# An antibody Fv on the repeats of protein phosphatase 1 regulatory subunit 7

The surface covered by this antibody is a patch of short strands and adjoining loops on protein phosphatase 1 regulatory subunit 7, a leucine-rich repeat protein, here from Digenea. Aromatic side chains lie toward one end, aliphatic ones toward the other, and polar and acidic groups between them.

Target sequence: MGNLDNLTNLTILSIQGNRLTKIDGLTSLVNLEQLYLSENGITEIEGLETLSKLQILDLAYNFISQIQNMSNLENLEEFWCNDNKISDWEQLEKLSVLKKLRTLYMERNPIYFLSTDRTKHDSNYRRKILLALPNLQQLDANLTGVGI

Starting design: VH: DVQLQESGPSLVKPSQTLSLTCSVTGDSVSRGVWSWIRKFPGNRLEYMGYVNHKGKVFYNPSLKSRISITRDTSKNQYYLDLNSVTTEDTATYYCANLSRGYWGQGTLVTVSA VL: DIVLTQSPATLSVTPGNSVSLSCRASQSVMSILHWYQQKSHESPRLLIKAASSLMSGIPSRFSGSGSGTDFTLSINSVETEDFGMYFCQQGIITNKTFGGGTKLEIK

Computed backbone of the complex, before any changes:
């Protein structure tokens, strides 16, 4: 991605559908509040260390299998990670460090289905996520009723 | 195959609201970023704004509070409303998904008294 | 915001010759610069994505290069169907902007 040092005042960055495979070059954008990176080829959550003001992170429609490197995102309110490769329920527990997280999209990851052929949804999907992240106000398109 | 088609009036009077519809087939407006772009006489293209896959919007600051972009996922359509038009808003209007390279055919809207 | 300046404004060429079209950004757009062709009475057609990635179905005589602020679209051996307008577009920030265009016309 290169270096964006001359854009340090940006609060919103949208690089959607651009065949990016790696998140880098964002270190100087310390004022970012919204980052939209959907529909790329991203495999690893990285390069977000300095983005402590980030409120919305959109990584939908990528190839991410691990939730990691997000603990500095202390102001994050929305994390959109639908249509990725999260297959392990323990990945969801890593989001519990994000105390302001209120909206999560996680549908259509492997954990959303009972099997690898994706023919049946896991009927416990919603319940398991809400147990791991009890402060969510929205999971996918559905409100939880918490904090309203 | 994905197709985008603009529809709406071709003539609008000054001070009125220009309203356009983009009908999308072959893809869902619930996925991706769906934009409006216009081309002025003289071949200048201006990005107007978008609605994204979770319903968040962005509007070009040059259009300020005059613009509204909305969507109806049940009809697989999204919309442009531009208030208080003047003759300077005469342009060919396109709906587009820029990241995928999808563009509508464009519709010429003339603003004249 | 980010201004894209295209040059030349008009480029007259005899079919069979090669041309290069320039797009200069007022600040770095990294590699997130796209090239479009628009022929008379048609919608824009995406040729090159992210500075250098040729879109499927686009002839290999088209190529793109550059990063940061300086970008080039090259057409090897121009064909008669290549005449029309060419635009660059930055996608690095939410307020996308387009260049003023280069008209490629027959000499």
């Amino acid at each position: 991605m290169g270096n964006l040092d001359n854009l340090t005042n940006l609060t919103i960055l949208s690089i959607q559908g651009n065949r990016l495979t790696k998140i880098d070059g964002l270190t100087s954008l310390v004022n970012l509040e919204q980052l939209y990176l959907s529909e790329n080829g991203i495999t690893e959550i990285e390069g977000l260390e300095t983005l402590s003001k980030l409120q919305i992170l959109d990584l939908a429609y990528n190839f991410i299998s691990q939730i990691q490197n997000m603990s500095n995102l202390e102001n994050l309110e929305e994390f959109w990670c639908n249509d990725n490769k999260i297959s392990d329920w323990e990945q969801l527990e890593k989001l519990s460090v994000l105390k302001k997280l209120r909206t999560l999209y996680m549908e259509r990851n492997p954990i959303y289905f009972l099997s690898t052929d994706r023919t049946k949804h896991d009927s416990n999907y919603r319940r398991k996520i809400l147990l791991a992240l009890p402060n969510l106000q929205q999971l996918d398109a559905n409100l939880t009723g918490v904090g309203i | 195959d994905v197709q985008l088609q603009e529809s709406g009036p071709s003539l609008v009077k000054p001070s009125q609201t220009l309203s356009l519809t983009c009908s999308v087939t072959g893809d869902s407006v619930s996925r991706g970023v769906w934009s409006w772009i216009r081309k002025f006489p003289g071949n200048r293209l201006e990005y107007m704004g978008y609605v994204n896959h979770k319903g968040k919007v962005f509007y070009n600051p040059s259009l300020k509070s005059r613009i509204s972009i909305t969507r109806d996922t049940s009809k697989n359509q999204y919309y442009l409303d531009l208030n208080s038009v003047t003759t300077e808003d005469t342009a060919t209007y396109y709906c587009a998904n820029l990241s995928r390279g999808y563009w509508g055919q464009g519709t010429l809207v003339t603003v004249s008294a | 915001d980010i201004v894209l300046t295209q040059s030349p404004a008009t480029l007259s060429v005899t079919p069979g010759n090669s041309v290069s079209l320039s797009c200069r950004a007022s600040q770095s757009v990294m590699s997130i610069l796209h090239w479009y062709q628009q022929k008379s009475h048609e919608s824009p057609r995406l040729l090159i994505k992210a500075a250098s990635s040729l879109m499927s179905g686009i002839p290999s005589r088209f190529s793109g290069s550059g990063s940061g602020t300086d970008f080039t679209l090259s057409i090897n051996s121009v064909e008669t169907e290549d005449f029309g307008m060419y635009f660059c577009q930055q996608g690095i920030i939410t307020n996308k902007t387009f260049g003023g265009g280069t008209k490629l016309e027959i000499k």

All structures and binding effects described here are computed, and none has been measured. Numbering runs sequentially along each chain instead of following an antibody scheme. Binder residues carry VH or VL, and residues without either label belong to the target. Each variant is built on the working design, the best so far, and compared with it.

## The VH loops around Glu39 and Trp80

VH Gly32→Arg comes out level with the starting design in the prediction. The glycine's backbone hydrogen bond to Glu39 gives way to a salt bridge, and VH Ser99 gains a hydrogen bond to the same glutamate. However, VH Arg31 loses its own bridge to Glu39 and its contact with Tyr61, ending up near the like-charged Arg108. One arginine seems simply to displace another, and the glycine stays.

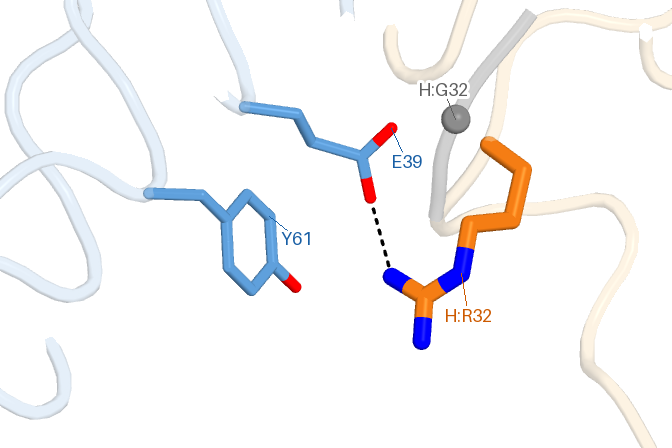
VH Gly32→Arg beside Glu39 and Tyr61, with the old side chain in gray, the new one in orange and target residues in blue. The close-ups each come from a single predicted structure, whose polar contacts are dashed; a bond that most other predictions lack is treated as absent in the text.

VH Lys56→Pro comes out behind in the prediction. The lysine forms a salt bridge with Glu78 and lies against Trp80, whereas the proline variant cannot be placed reliably on the target. Proline removes both charge and reach and also constrains the backbone, any of which could matter.

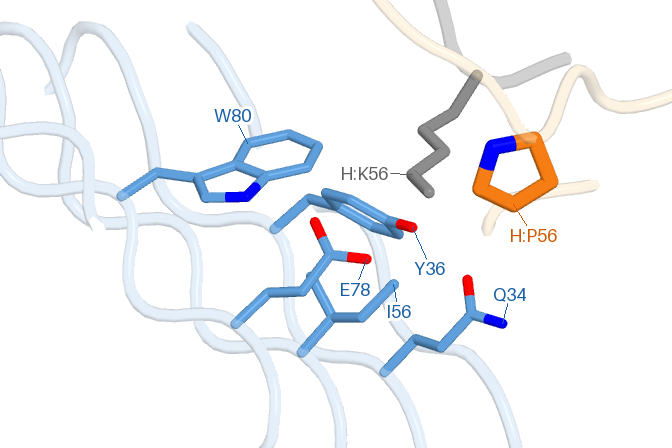
VH Lys56→Pro laid onto the earlier design's pose, with Tyr36, Glu78 and Trp80 among the target residues drawn.

With VH His53→Tyr, the prediction again falls behind. The histidine donates a hydrogen bond to Asp58 while resting against Trp80, and with tyrosine the binding arrangement becomes uncertain. Tyrosine can also donate a hydrogen bond, but its hydroxyl sits farther from the backbone, perhaps too far for this spot.

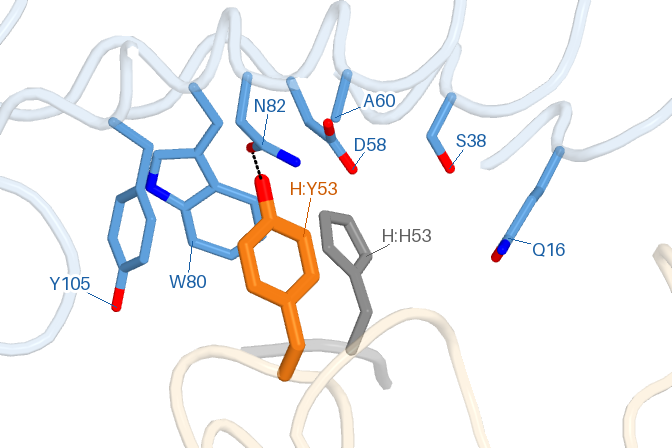
VH His53→Tyr among target residues that include Asp58, Ala60 and Trp80.

VH Lys54→Ile comes out ahead in the prediction and is carried forward. Both side chains lie against Trp80 and Tyr105, but isoleucine probably suits these rings better because it offers hydrocarbon without a charge that needs water.

The rest of the interface adjusts too. VH His53 meets Tyr61, VL Met30 reaches Leu7, and VL Ile92 forms a backbone-to-backbone hydrogen bond with Ser14. Meanwhile, the hydrogen bonds from VL His34 to Asn18 and from VL Lys96 to the Ser14 backbone drop out.

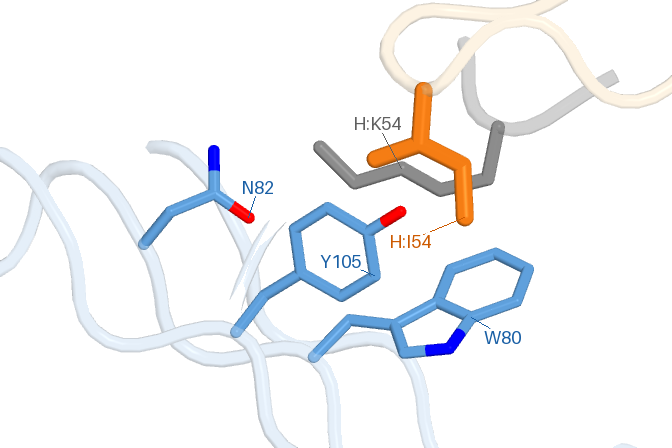
VH Lys54→Ile next to Trp80, Asn82 and Tyr105.

## VL against the target's N-terminal stretch

VL Ile93→Tyr lands far behind the working design in the prediction. The isoleucine only grazes Leu10 and Ile12, and the tyrosine variant yields no dependable model of the complex. A light contact need not mean spare room: a long, rigid ring may fit poorly beside these aliphatic side chains.

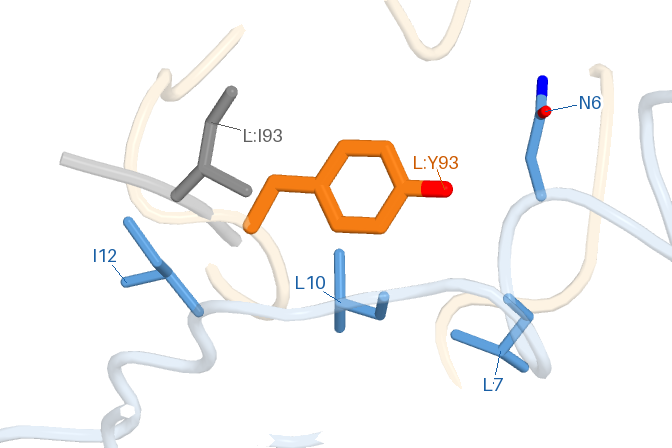
VL Ile93→Tyr near Asn6, Leu7, Leu10 and Ile12.

The framework substitution VL Lys49→Leu comes out far behind in the prediction. Lysine donates a hydrogen bond to the backbone of Gly17 and leans against Asn18. Leucine is shorter and has no side-chain donor, which may be why its variant finds no well-defined position on the target.

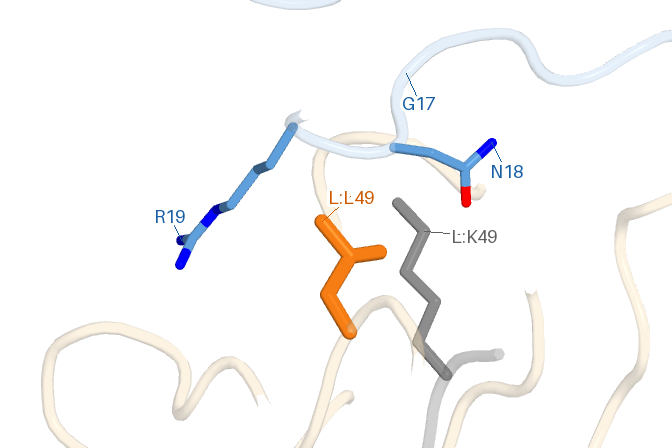
VL Lys49→Leu beside Gly17, Asn18 and Arg19.

At the same position, VL Lys49→Tyr also puts the prediction far behind, and the placement is again unreliable. Tyrosine does have a donor, but on a stiff ring. Together, the two replacements suggest that the Gly17 backbone is best served by a charged amine on a flexible arm.

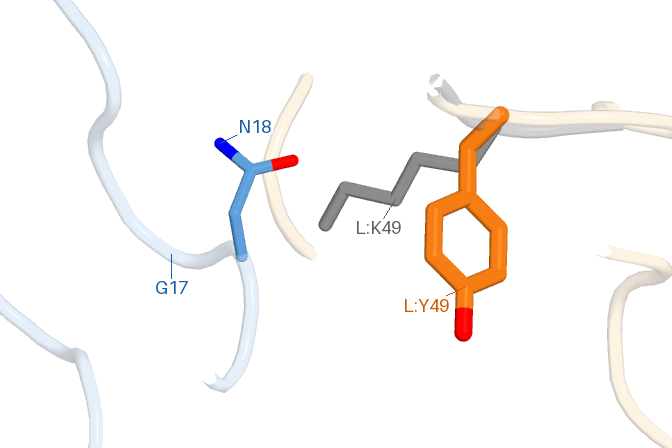
VL Lys49→Tyr laid onto the earlier design's pose, near Gly17 and Asn18.

## Positions set back from the target

VH Val57→Ala comes out far ahead in the prediction and joins VH Ile54 in the working design. Neither valine nor alanine touches the target consistently, so the effect appears indirect. VH Tyr50 gains hydrogen bonds to Ser14 and Gln16, and VH Phe58 settles against Tyr36, while VL Met30 lets go of Leu7. The smaller side chain may allow CDR-H2 and its flanking strands to sit differently, bringing existing aromatic residues into play.

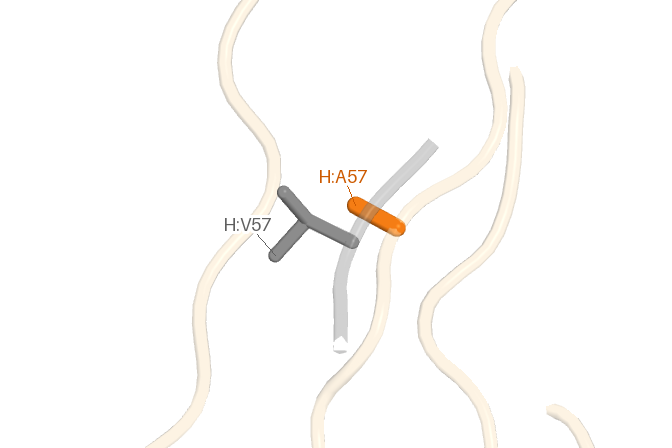
VH Val57→Ala, with no target residue close enough to be drawn.

For VL Ser31→Asp, the prediction comes out behind, and the serine is kept. Neither residue has a lasting contact with the target. Elsewhere, VL Ile92 gains contact with Leu13 and VL Thr94 with Tyr36, so the contacts do not explain the setback.

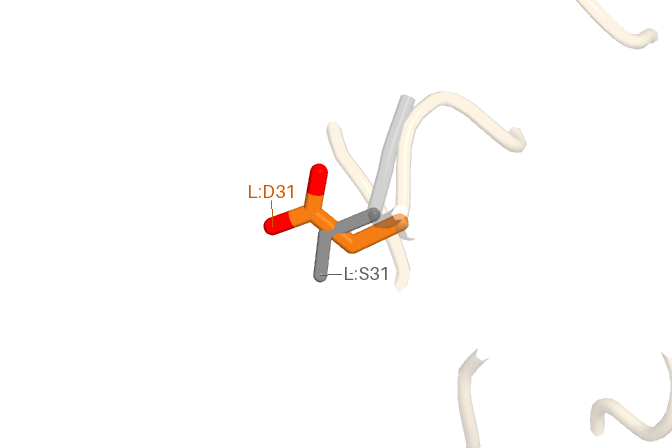
VL Ser31→Asp, which has no target residue near enough to show.

## Glu39 and the loop around Gln16

VH Arg100→Tyr finishes about even in the prediction, leaving the working design unchanged. The arginine's salt bridge to Glu39 becomes a hydrogen bond from tyrosine. A neutral donor seems sufficient here, possibly because VH Arg31 already supplies a positive partner for the glutamate.

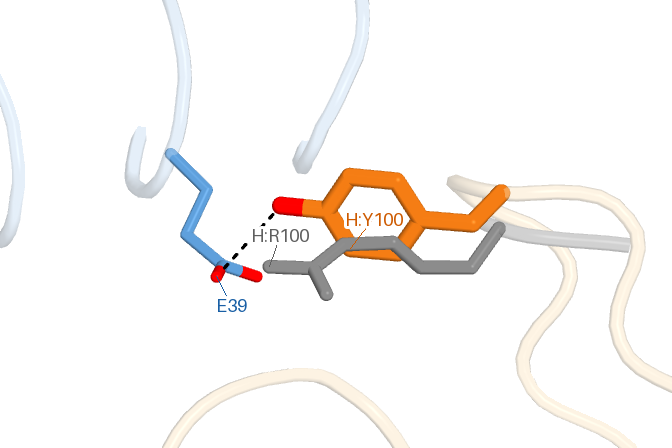
VH Arg100→Tyr beside Glu39.

VL Gly91→Ser comes out behind in the prediction. Glycine brushes Ser14 and Ile15, and serine brushes only Ser14. VL Ile92 picks up Leu13 and VL Thr94 picks up Tyr36, but Ser14 loses its hydrogen bond from VH Tyr50. Its backbone also loses the bond from VL Lys96, which the working design has by now regained. Those polar links plausibly matter more than the added packing.

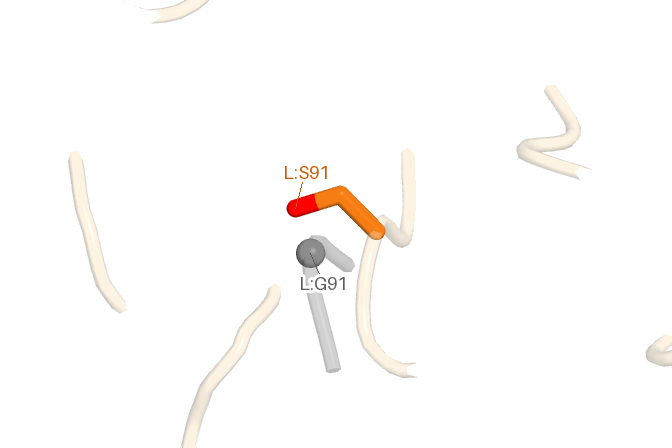
VL Gly91→Ser, with no target residue within drawing range.

VH Gly32→Gln falls far behind in the prediction. In the current working design, the glycine makes only glancing contact with Glu39, and glutamine leaves the complex without a trustworthy arrangement. Size alone is an unlikely explanation, since arginine was tolerated in the starting design. Arginine's salt bridge may have offset a disturbance that neutral glutamine cannot, although the two were tested in different backgrounds.

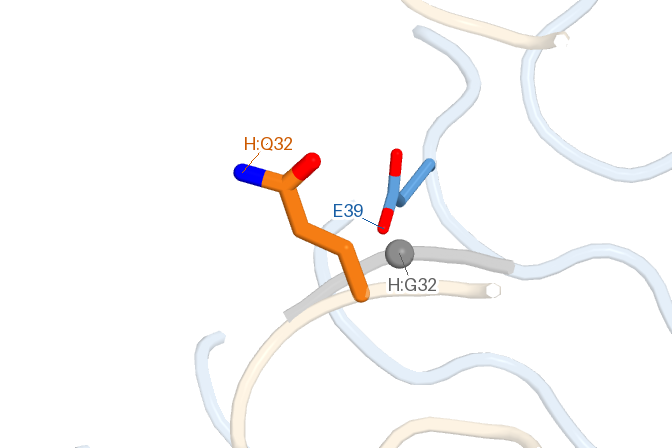
VH Gly32→Gln next to Glu39.

## CDR-H2 over the aromatic patch

The prediction places VH Lys56→Tyr far behind. By this stage, the lysine has no steady salt bridge to Glu78 and only skims Tyr36, Ile56 and Trp80, yet with tyrosine the binder's position is unresolved. Such faint contacts do not explain so large a drop. Considering the proline result as well, the site may favor flexibility or positive charge.

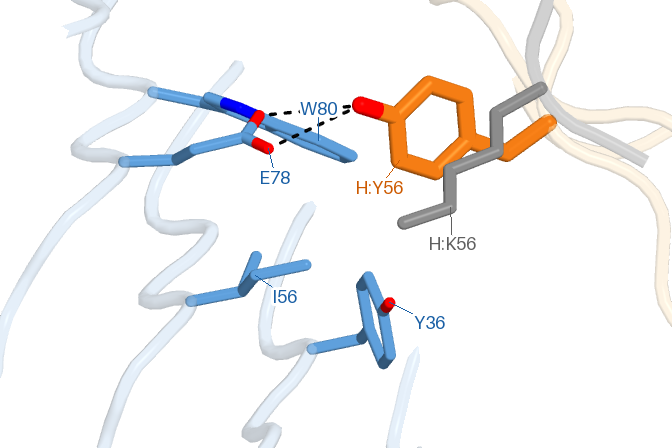
VH Lys56→Tyr near Tyr36, Ile56, Glu78 and Trp80.

VH Ile54→Trp likewise comes out far behind in the prediction. Isoleucine nestles against Trp80 and Tyr105, while the tryptophan variant has no convincing fit. Aromatic neighbors can favor another ring, but a broad, rigid indole is probably too bulky here.

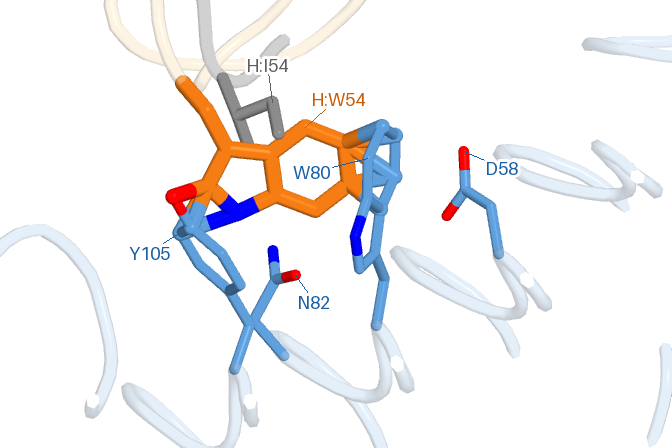
VH Ile54→Trp among Asp58, Trp80, Asn82 and Tyr105.

## Beside Ser14 and against Tyr105

VL Gly91→Asn draws level with the working design in the prediction and is not adopted. Asparagine keeps glycine's light contacts with Ser14 and Ile15 and extends them to Gln16 and Asn18, while VL Lys96 gains a hydrogen bond to Ser14. Because asparagine is larger than serine, simple crowding hardly explains the serine result. Preserving the bonds around Ser14 fits both outcomes better.

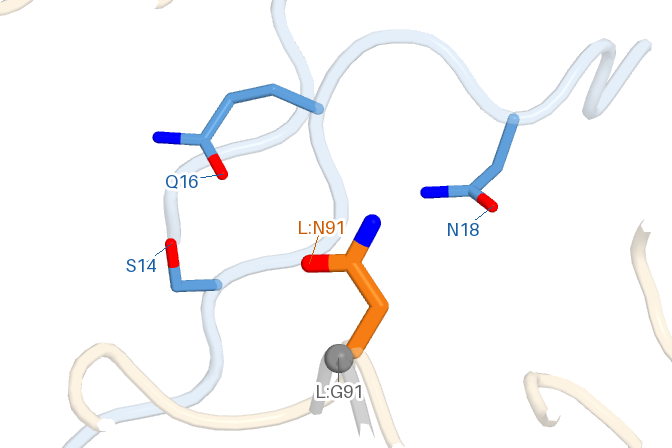
VL Gly91→Asn beside Ser14, Gln16 and Asn18.

VH Ile54→Val comes out neither ahead nor behind in the prediction, so isoleucine remains. Valine is one carbon smaller and keeps the contacts with Trp80 and Tyr105. Set against lysine and tryptophan, it suggests that this position calls for a compact, branched hydrocarbon, with some latitude in length.

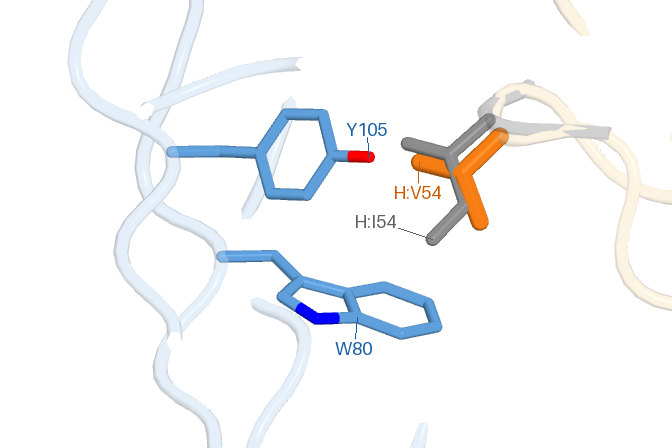
VH Ile54→Val against Trp80 and Tyr105.

## The whole interface

The best design overall carries VH Lys54→Ile/Val57→Ala, with VL unchanged. It comes out far ahead of the starting design in the prediction, and its interface is modelled with confidence.

Final design: VH: DVQLQESGPSLVKPSQTLSLTCSVTGDSVSRGVWSWIRKFPGNRLEYMGYVNHIGKAFYNPSLKSRISITRDTSKNQYYLDLNSVTTEDTATYYCANLSRGYWGQGTLVTVSA VL: DIVLTQSPATLSVTPGNSVSLSCRASQSVMSILHWYQQKSHESPRLLIKAASSLMSGIPSRFSGSGSGTDFTLSINSVETEDFGMYFCQQGIITNKTFGGGTKLEIK

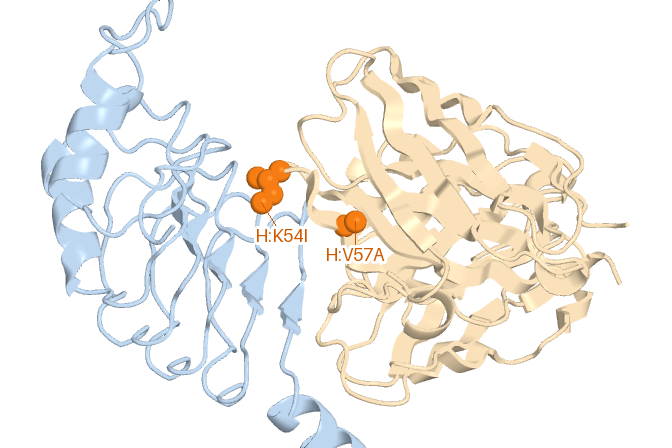
The final complex, with the target in pale blue, the binder in pale orange and the side chains that differ from the start as orange spheres.

At the aromatic end of this target, the predictions favor a compact aliphatic residue, isoleucine or valine, at VH 54 against Trp80 and Tyr105. They favor histidine at VH 53, which bonds to Asp58 and fits against Ala60 and Tyr61. Alanine is preferred to valine at VH 57, apparently because it lets VH Tyr50 bond to Ser14 and Gln16 and VH Phe58 meet Tyr36.

The polar middle favors well-placed hydrogen-bonding partners. VL Lys49 serves the Gly17 backbone, while VL Lys96 and the backbone of VL Ile92 hold Ser14. Glu39 pairs with VH Arg31 and VH Arg100, although tyrosine does about as well at VH 100 and a further arginine at VH 32 brings no net gain. VH Val33 against Gln16, VH Ser99 against Gly17, VL Ile32 against Ile15 and VL Ile93 against Leu10 complete the fit.

The predictions argue against large rings at VH 53, 54 and 56 and at VL 49 and 93. They also disfavor proline at VH 56, glutamine at VH 32, leucine at VL 49, aspartate at VL 31 and serine at VL 91. On this surface, they favor modest nonpolar side chains at the edges and intact hydrogen bonds in the middle.